# Nanobody design review: a SAM domain-containing protein from Bdelloidea

An aspartate on a helix marks this site on a SAM domain-containing protein from Bdelloidea, placing a negative charge close to leucines and aromatic side chains. All structures and outcomes described here came from prediction rather than measurement, and real binding may differ.

Target sequence: MLTNQPNGSSRTPPESAPSTPSSSESCSESGKDLIKQLTVDDVKNWVGQTRFHDLAETWYQYNVNGKELLEISKTGHLTNGTLILSGYELVQFQVILNRFGFELELE

Starting nanobody: EVQLQASGGGLVQAGGSLRLSCAASRSLSRYLRHGWYRQAPGKQRELVASISVVNTKKYPDSVKGRFAISRDNAENTVYLQMNSLKPEDTAVYYCNTQRSPNLEFWGQGTQVTVSS

Co-folded model of the target and the binder:
Amino acid sequence: MLTNQPNGSSRTPPESAPSTPSSSESCSESGKDLIKQLTVDDVKNWVGQTRFHDLAETWYQYNVNGKELLEISKTGHLTNGTLILSGYELVQFQVILNRFGFELELE
Amino acid sequence: EVQLQASGGGLVQAGGSLRLSCAASRSLSRYLRHGWYRQAPGKQRELVASISVVNTKKYPDSVKGRFAISRDNAENTVYLQMNSLKPEDTAVYYCNTQRSPNLEFWGQGTQVTVSS
């Protein structure tokens, strides 16, 4: 499934934007404001509950807090330029982080 | 603005247990952190337990192993289970929620009295 999913033939996405989930799936600023405030310990715990759990200890060692989480989602890098995620893994991470942001907004 | 209502306090014998509840008027998931604090007469208010939006929990050594914080998002309620209570746990207990490090809200206190 690395190609787009035009297979949603019974479900035709408008604008054919299935290849750019980050723009249409971004959480609101409210969700991002809460994510930014996660501590390094919070991020370790959150990452440990996701499919990226194997990275939790490494990201702890890099002092990844909520601000760095958002930077990784945006660029794949830490603010100091260190490459963390790229390609498919970055896209998967963006989906998971955006879902978390939307969950933080729910009432 | 969130409103918090603490309950569950009372008089209990040493060695007993109590469960405190903090009902919130808004979804718990909108707030970074929830906590329980206590204040005995003549003493400073101190943290007893905290839980983050991602379930990171912290306790001071004085209650570790005896107290447990939890939350129920469906009921918008944060709990403090207090076991093996001691007379020195006697205090007014307050719940607190933090939207951000500099924006927090407090409930009214509930009295816990532990008799020997």
């Amino acid at each position: 499934m690395l190609t787009n999913q035009p297979n949603g033939s019974s479900r035709t996405p408008p604008e054919s934007a299935p290849s750019t989930p980050s723009s249409s799936e971004s959480c609101s600023e409210s969700g991002k404001d809460l994510i930014k405030q996660l501590t390094v310990d919070d991020v370790k715990n959150w990452v440990g509950q996701t499919r990226f759990h194997d990275l939790a200890e490494t990201w702890y060692q890099y002092n990844v807090n909520g601000k760095e989480l958002l930077e990784i989602s945006k660029t794949g890098h830490l603010t100091n330029g260190t490459l963390i995620l790229s390609g498919y893994e970055l896209v998967q991470f963006q989906v998971i982080l955006n879902r978390f942001g939307f969950e933080l907004e729910l009432e | 603005e969130v409103q918090l209502q603490a309950s569950g306090g009372g008089l209990v014998q040493a060695g007993g247990s109590l469960r405190l509840s903090c009902a919130a008027s808004r979804s718990l998931s909108r707030y970074l952190r929830h906590g329980w604090y206590r204040q005995a007469p003549g003493k400073q208010r101190e943290l007893v337990a905290s839980i983050s939006v991602v379930n990171t929990k912290k306790y001071p050594d004085s209650v570790k192993g005896r107290f447990a914080i939890s939350r129920d998002n469906a009921e918008n309620t944060v709990y403090l289970q207090m076991n093996s209570l001691k007379p020195e746990d006697t205090a007014v207990y307050y719940c607190n929620t933090q939207r951000s490090p500099n924006l927090e809200f407090w409930g009214q206190g509930t009295q816990v009295t532990v008799s020997s």

Numbering is sequential along each chain and follows no antibody scheme. At the start, that aspartate, the target's D42, met the binder's R33 in CDR1 and S52, V54 and T56 in CDR2. The binder's L32 and P101 lay against the target's Q37, while its R26 and R30 formed salt bridges with the target's last residue, E107.

## Round 1: T56→V

In the model, T56→V appeared to leave the binder worse at binding the target. In CDR2, T56 had rested against the target's D41 and hydrogen-bonded to D42; with valine, the binder could not be placed reliably. Valine is about the same size but has a methyl in place of the hydroxyl, so the hydrogen bond probably mattered on this acidic surface. T56 stayed.

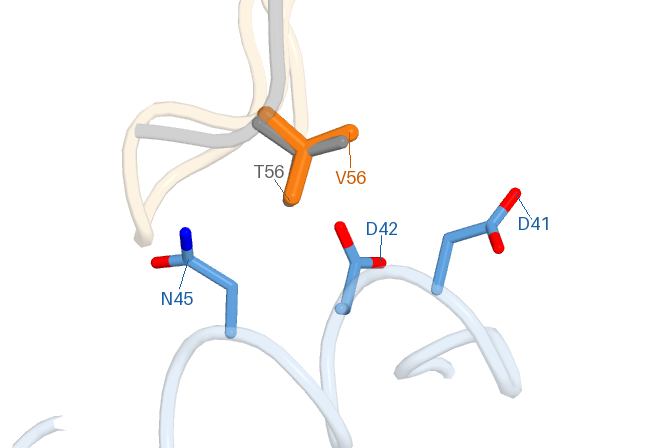
T56→V, with the old side chain in gray, the new one in orange and the target's D41, D42 and N45 in blue. These views use one predicted model apiece and draw its polar contacts as dashes; the description keeps to bonds found in a majority of the models.

## Round 2: P101→N

Following P101→N, the binder was predicted to bind more strongly. Proline at this CDR3 position had only leaned on the target's Q37. Asparagine kept that contact and added hydrogen bonds to Q37 through both its backbone and its side chain. Unlike proline, it has a backbone NH and a side-chain amide, both plausible partners for a glutamine. The edit was carried forward.

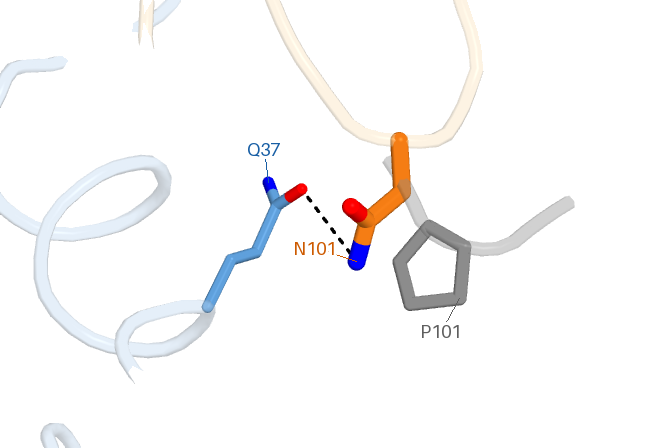
P101→N beside the target's Q37.

## Round 3: S52→M

With S52→M, the binder was expected to bind far less tightly than the best design so far. S52, in CDR2, had hydrogen-bonded to the target's D42, and the methionine variant gave no dependable arrangement of the complex. A long, nonpolar side chain cannot replace that bond and may have crowded the other binder residues around D42. The edit was dropped.

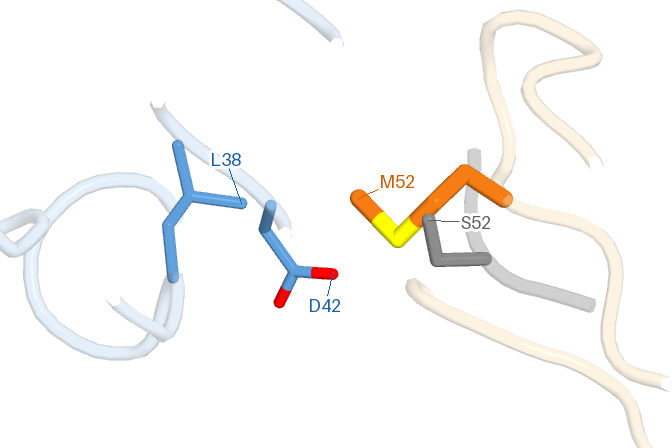
S52→M with the target's L38 and D42.

## Round 4: N101→V

N101→V appeared to make the modelled binder worse at binding. Valine preserved the backbone hydrogen bond to the target's Q37 but lost asparagine's side-chain bond and packing. Elsewhere, the binder's K58 came against the target's D41, and its R30 lost a hydrogen bond to the backbone of E107. Asparagine's advantage therefore seemed to involve its side chain as well as its backbone, and N101 was retained.

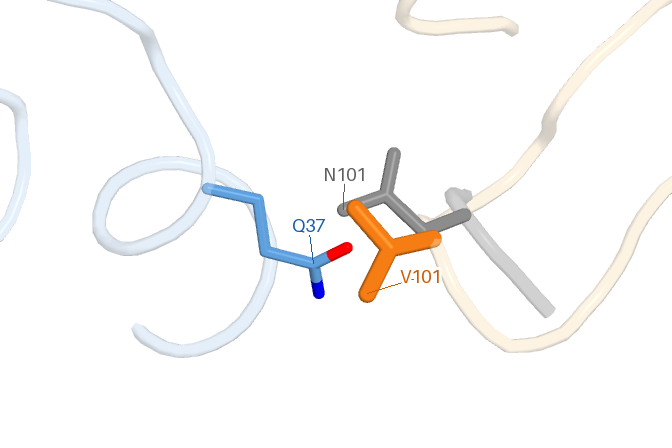
N101→V beside the target's Q37.

## Round 5: L32→T

After L32→T, predicted binding was far weaker. This CDR1 leucine had nestled against the target's L34, Q37 and L104, linking parts of the site that are distant in sequence. With threonine, the model found no convincing placement for the binder. The shorter, more polar side chain probably could not fill this largely hydrophobic space. L32 stayed.

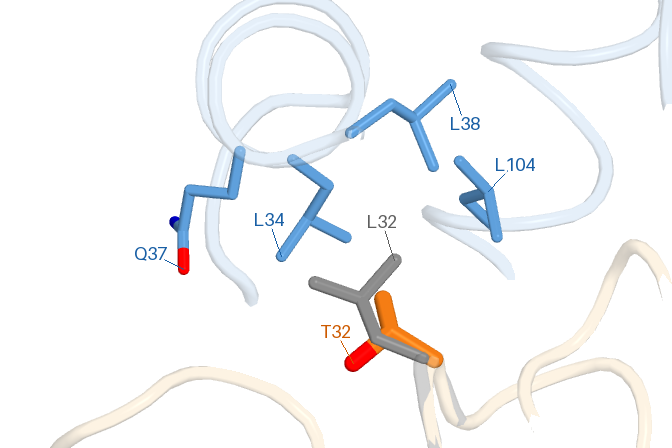
L32→T overlaid on the earlier design's pose, with the target's L34, Q37, L38 and L104.

## Round 6: R33→F

The prediction for R33→F was that the binder would hold the target less tightly. R33, in CDR1, had formed a salt bridge with the target's D42, which phenylalanine only grazed. The binder also shifted, and its R30 lost the hydrogen bond to the backbone of the target's E107. An uncharged ring was presumably a poor substitute for a positive charge opposite a carboxylate. R33 was kept.

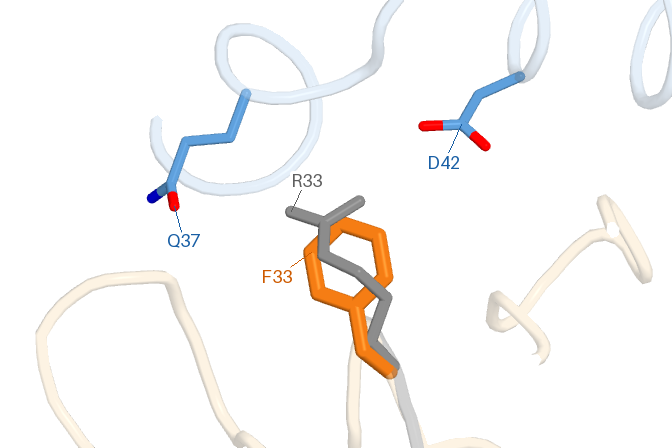
R33→F with the target's Q37 and D42.

## Round 7: N101→Y

In the model, N101→Y left the design a poorer binder. Tyrosine still lay against the target's Q37 and kept the bond from its own backbone, but its other hydrogen bond went to the backbone of Q37 instead of the side chain. The binder's E1 also came near the target's E107, bringing like charges together. As with valine, losing the pairing of side-chain amides was a plausible cost. N101 remained.

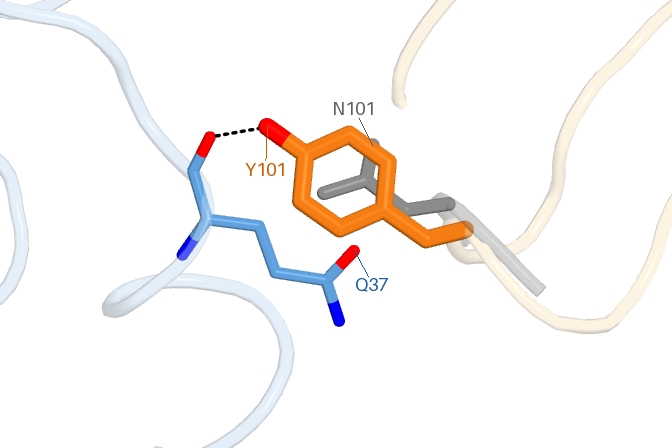
N101→Y beside the target's Q37.

## Round 8: R30→H

Following R30→H, the binder was computed to bind far more strongly. In the best design so far, this CDR1 arginine had lain against the target's E107 and hydrogen-bonded to its backbone. Histidine instead bonded to the backbone of the target's E103 and E105 and rested on L106, which the binder's R99 now touched too. The compact ring, able to donate and accept hydrogen bonds, may have fitted the end of the target's chain more closely, even though that acidic stretch might seem to call for arginine. The edit was carried forward alongside N101.

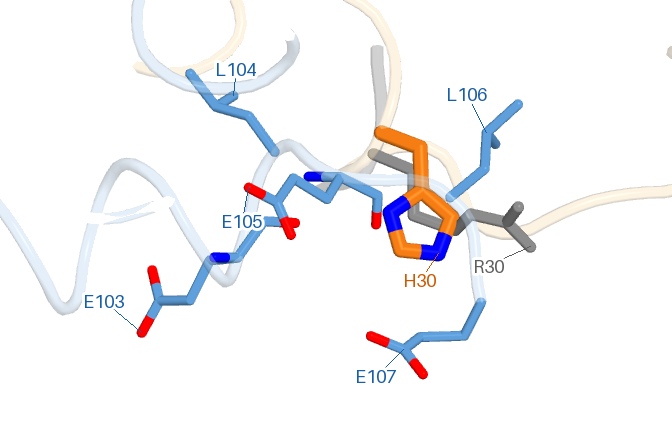
R30→H with the target's E103, L104, E105, L106 and E107.

## Round 9: V54→F

With V54→F, the binder was expected to bind far less tightly. V54, in CDR2, had sat among the target's D42, N45, W46 and F100, with its backbone hydrogen-bonded to Q49. The phenylalanine variant had no well-defined position on the target. Although hydrophobic, the ring was probably too large for the recess that valine occupied. The edit was discarded.

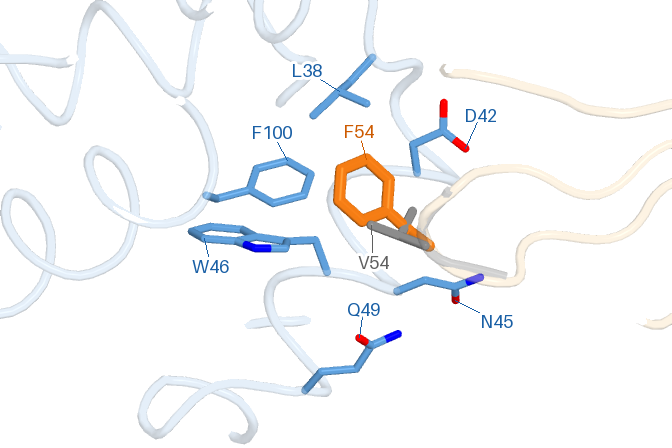
V54→F overlaid on the earlier design's pose, with target residues including D42, N45, W46, Q49 and F100.

## Round 10: V54→K

V54→K appeared to leave the modelled binder far worse at binding. Valine's close fit against the target's W46 and F100 again gave way to an uncertain complex. The target's nearby D42 offered a possible charge partner, but lysine would probably have had to force a long, charged side chain into a partly aromatic recess. Both edits here suggested a need for something small and nonpolar, and V54 stayed.

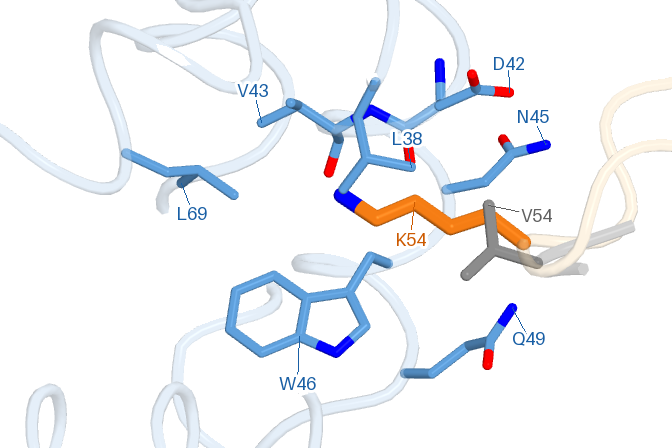
V54→K overlaid on the earlier design's pose, with target residues including D42, N45, W46 and Q49.

## Round 11: R99→N

After R99→N, the binder was predicted to bind far more weakly. From CDR3, R99 had hydrogen-bonded to the backbone of the target's L104 and lain along L106. With asparagine, the model could not settle on a binding arrangement. Asparagine can also donate hydrogen bonds, but was likely too short to span the gap. R99 was retained.

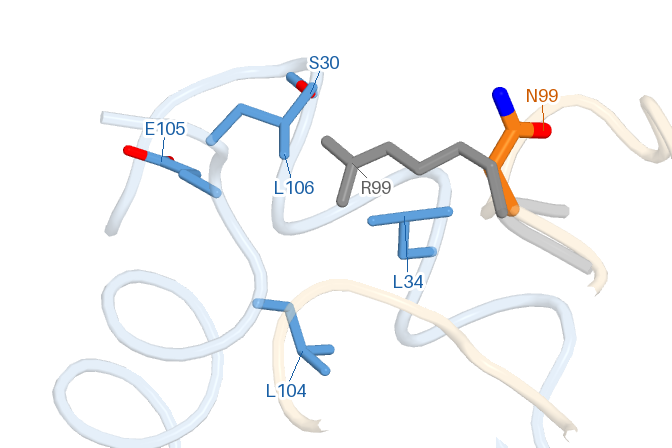
R99→N overlaid on the earlier design's pose, with the target's S30, L34, L104, E105 and L106.

## Round 12: S29→L

The prediction for S29→L was that the binder would bind far less tightly. Serine at this CDR1 position had only brushed the target's E103 and L104, and leucine did the same. The contacts did not explain so large a loss. S29 stayed.

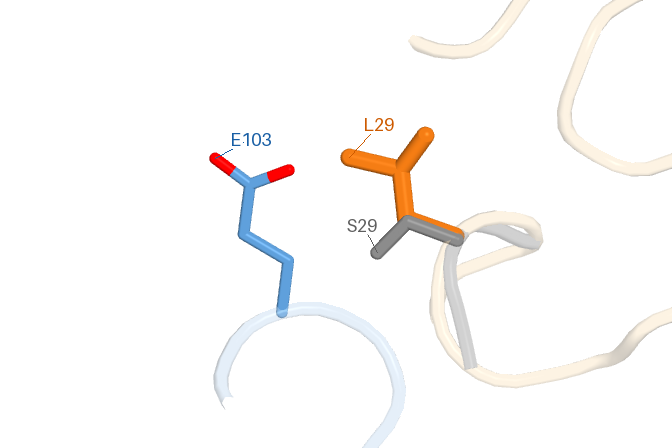
S29→L near the target's E103.

## Round 13: R33→N

In the model, R33→N appeared to make the binder worse at binding. The salt bridge to the target's D42 disappeared, and asparagine found no lasting contact of its own. The binder's R99 gained packing against the target's L34, while its N101 lost packing against Q37. Since neither an aromatic ring nor a short amide had replaced arginine, this position probably needed its charge and reach. The edit was dropped.

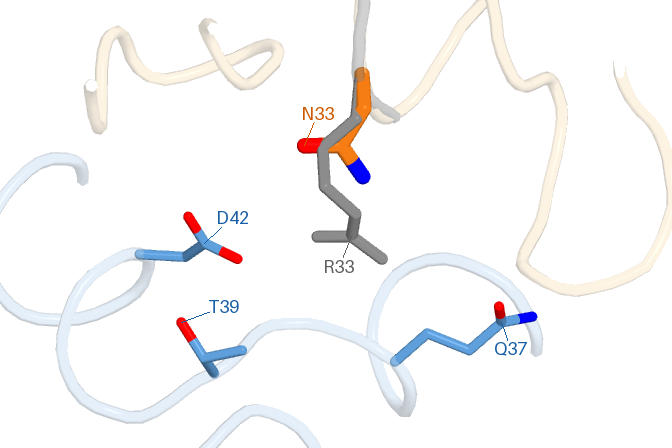
R33→N with the target's Q37, T39 and D42.

## Round 14: R99→Y

Following R99→Y, computed binding was far weaker. Tyrosine lay against the target's L34, giving up arginine's bond to the L104 backbone and its contact with L106. The binder's H30 gained contact with the target's E107, and the target's N45 gained a hydrogen bond from the binder's V54 backbone while losing one from T56. Together with the asparagine result, this suggested that arginine's long, flexible side chain was particularly suited to reaching the target's backbone. R99 remained.

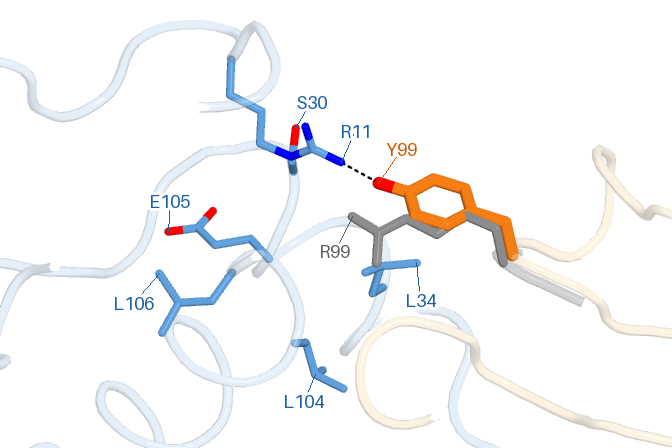
R99→Y with target residues including L34, L104, E105 and L106.

## Round 15: L28→I

With L28→I, the binder was expected to bind more tightly than the best design so far. Neither residue at this CDR1 position touched the target consistently, but other contacts changed. The binder's R26 gained a hydrogen bond to the backbone of the target's E107. Its H30 settled against the target's L104 and bonded to the backbone of L106 instead of E103 and E105, while its R99 lost packing against L106. The effect was probably indirect: isoleucine branches nearer the backbone and may have adjusted the loop's shape. The edit was carried forward with H30 and N101.

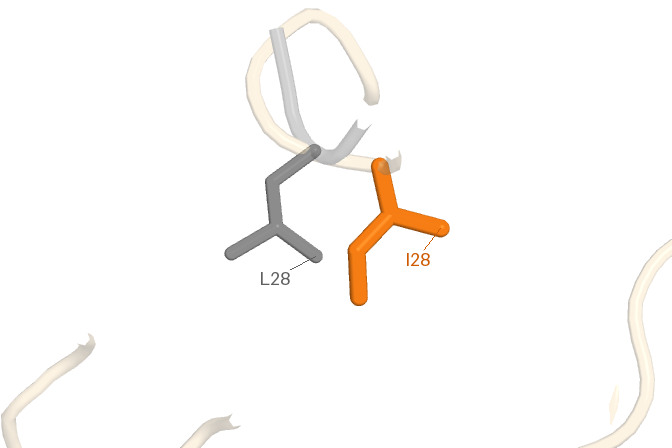
L28→I, with no target residue close enough to be drawn.

## Round 16: S52→L

S52→L appeared to leave the modelled binder far worse at binding. Leucine removed the hydroxyl that had bonded to the target's D42, and the binder's placement became unreliable. This echoed methionine at the same position. Both replacements were larger and nonpolar, so crowding could not be separated from loss of the hydrogen bond. S52 was kept.

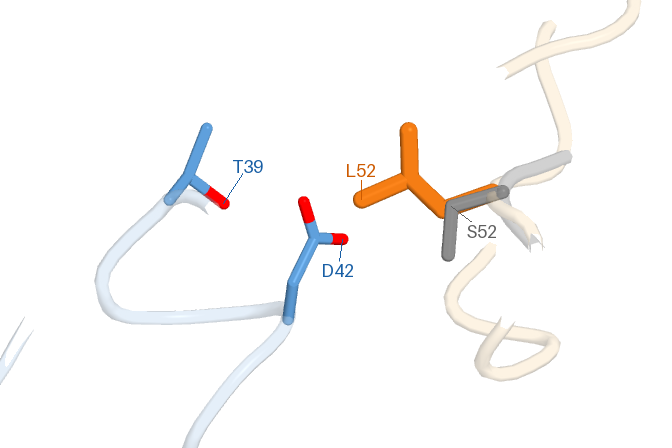
S52→L overlaid on the earlier design's pose, with the target's T39 and D42.

## Round 17: H30→R

After H30→R, which restored the starting residue, the binder was predicted to bind more weakly. Histidine had rested on the target's L104 and L106 and bonded to the backbone of L106 and E107. Arginine kept the L106 packing but bonded to the E103 backbone instead. The binder's R99 gained a bond to the backbone of the target's E105, and its R26 lost the one to E107. Histidine was thus favored with either leucine or isoleucine at binder position 28, and it stayed.

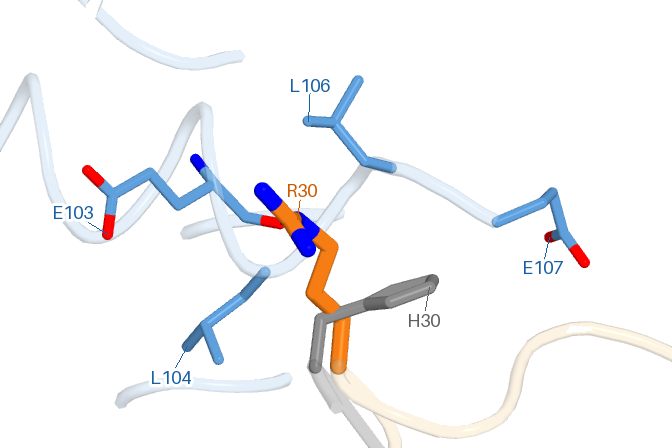
H30→R with the target's E103, L104, L106 and E107.

## The resulting design

The best design overall carried L28→I + R30→H + P101→N. It was predicted to bind far better than the starting nanobody, with a confidently modelled interface.

Final sequence: EVQLQASGGGLVQAGGSLRLSCAASRSISHYLRHGWYRQAPGKQRELVASISVVNTKKYPDSVKGRFAISRDNAENTVYLQMNSLKPEDTAVYYCNTQRSNNLEFWGQGTQVTVSS

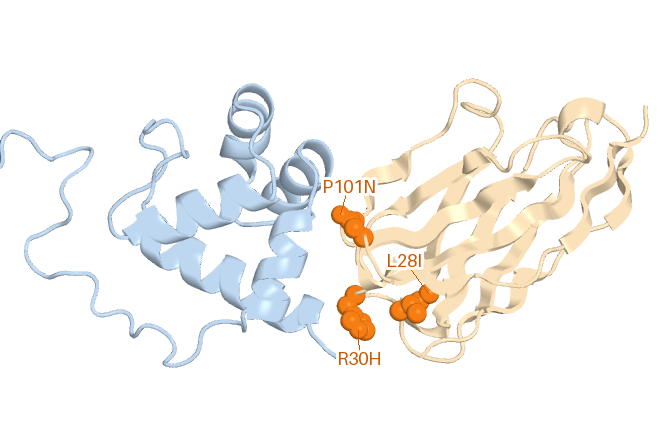
The whole final complex, with the target in pale blue, the binder in pale orange and the side chains that differ from the start as orange spheres.

## What this target wants from a binder

Around the target's D42, the predictions favored a positive charge and small hydroxyl-bearing side chains: the binder's R33 for the salt bridge, with S52 and T56 for hydrogen bonds. In the final design, the binder's K58 also paired with the target's D41.

For packing, they favored nonpolar side chains of matching size. The binder's V54 fitted beside the target's W46 and F100, and its L32 lay against L34 and Q37. At binder position 101, asparagine was the preferred partner for the target's Q37, ahead of proline, valine and tyrosine.

At the target's C-terminal end, they favored hydrogen bonds to the backbone and packing against its leucines. The binder's H30 supplied both, R26 and R99 added backbone partners, and I28 seemed to help indirectly.

The predictions argued against removing the binder's arginines at 33 or 99, replacing the hydroxyls at 52 or 56 with nonpolar groups, adding bulk or charge at 54, and putting a short polar residue at 32. They also disfavored leucine at 29, although that position made little contact with the target.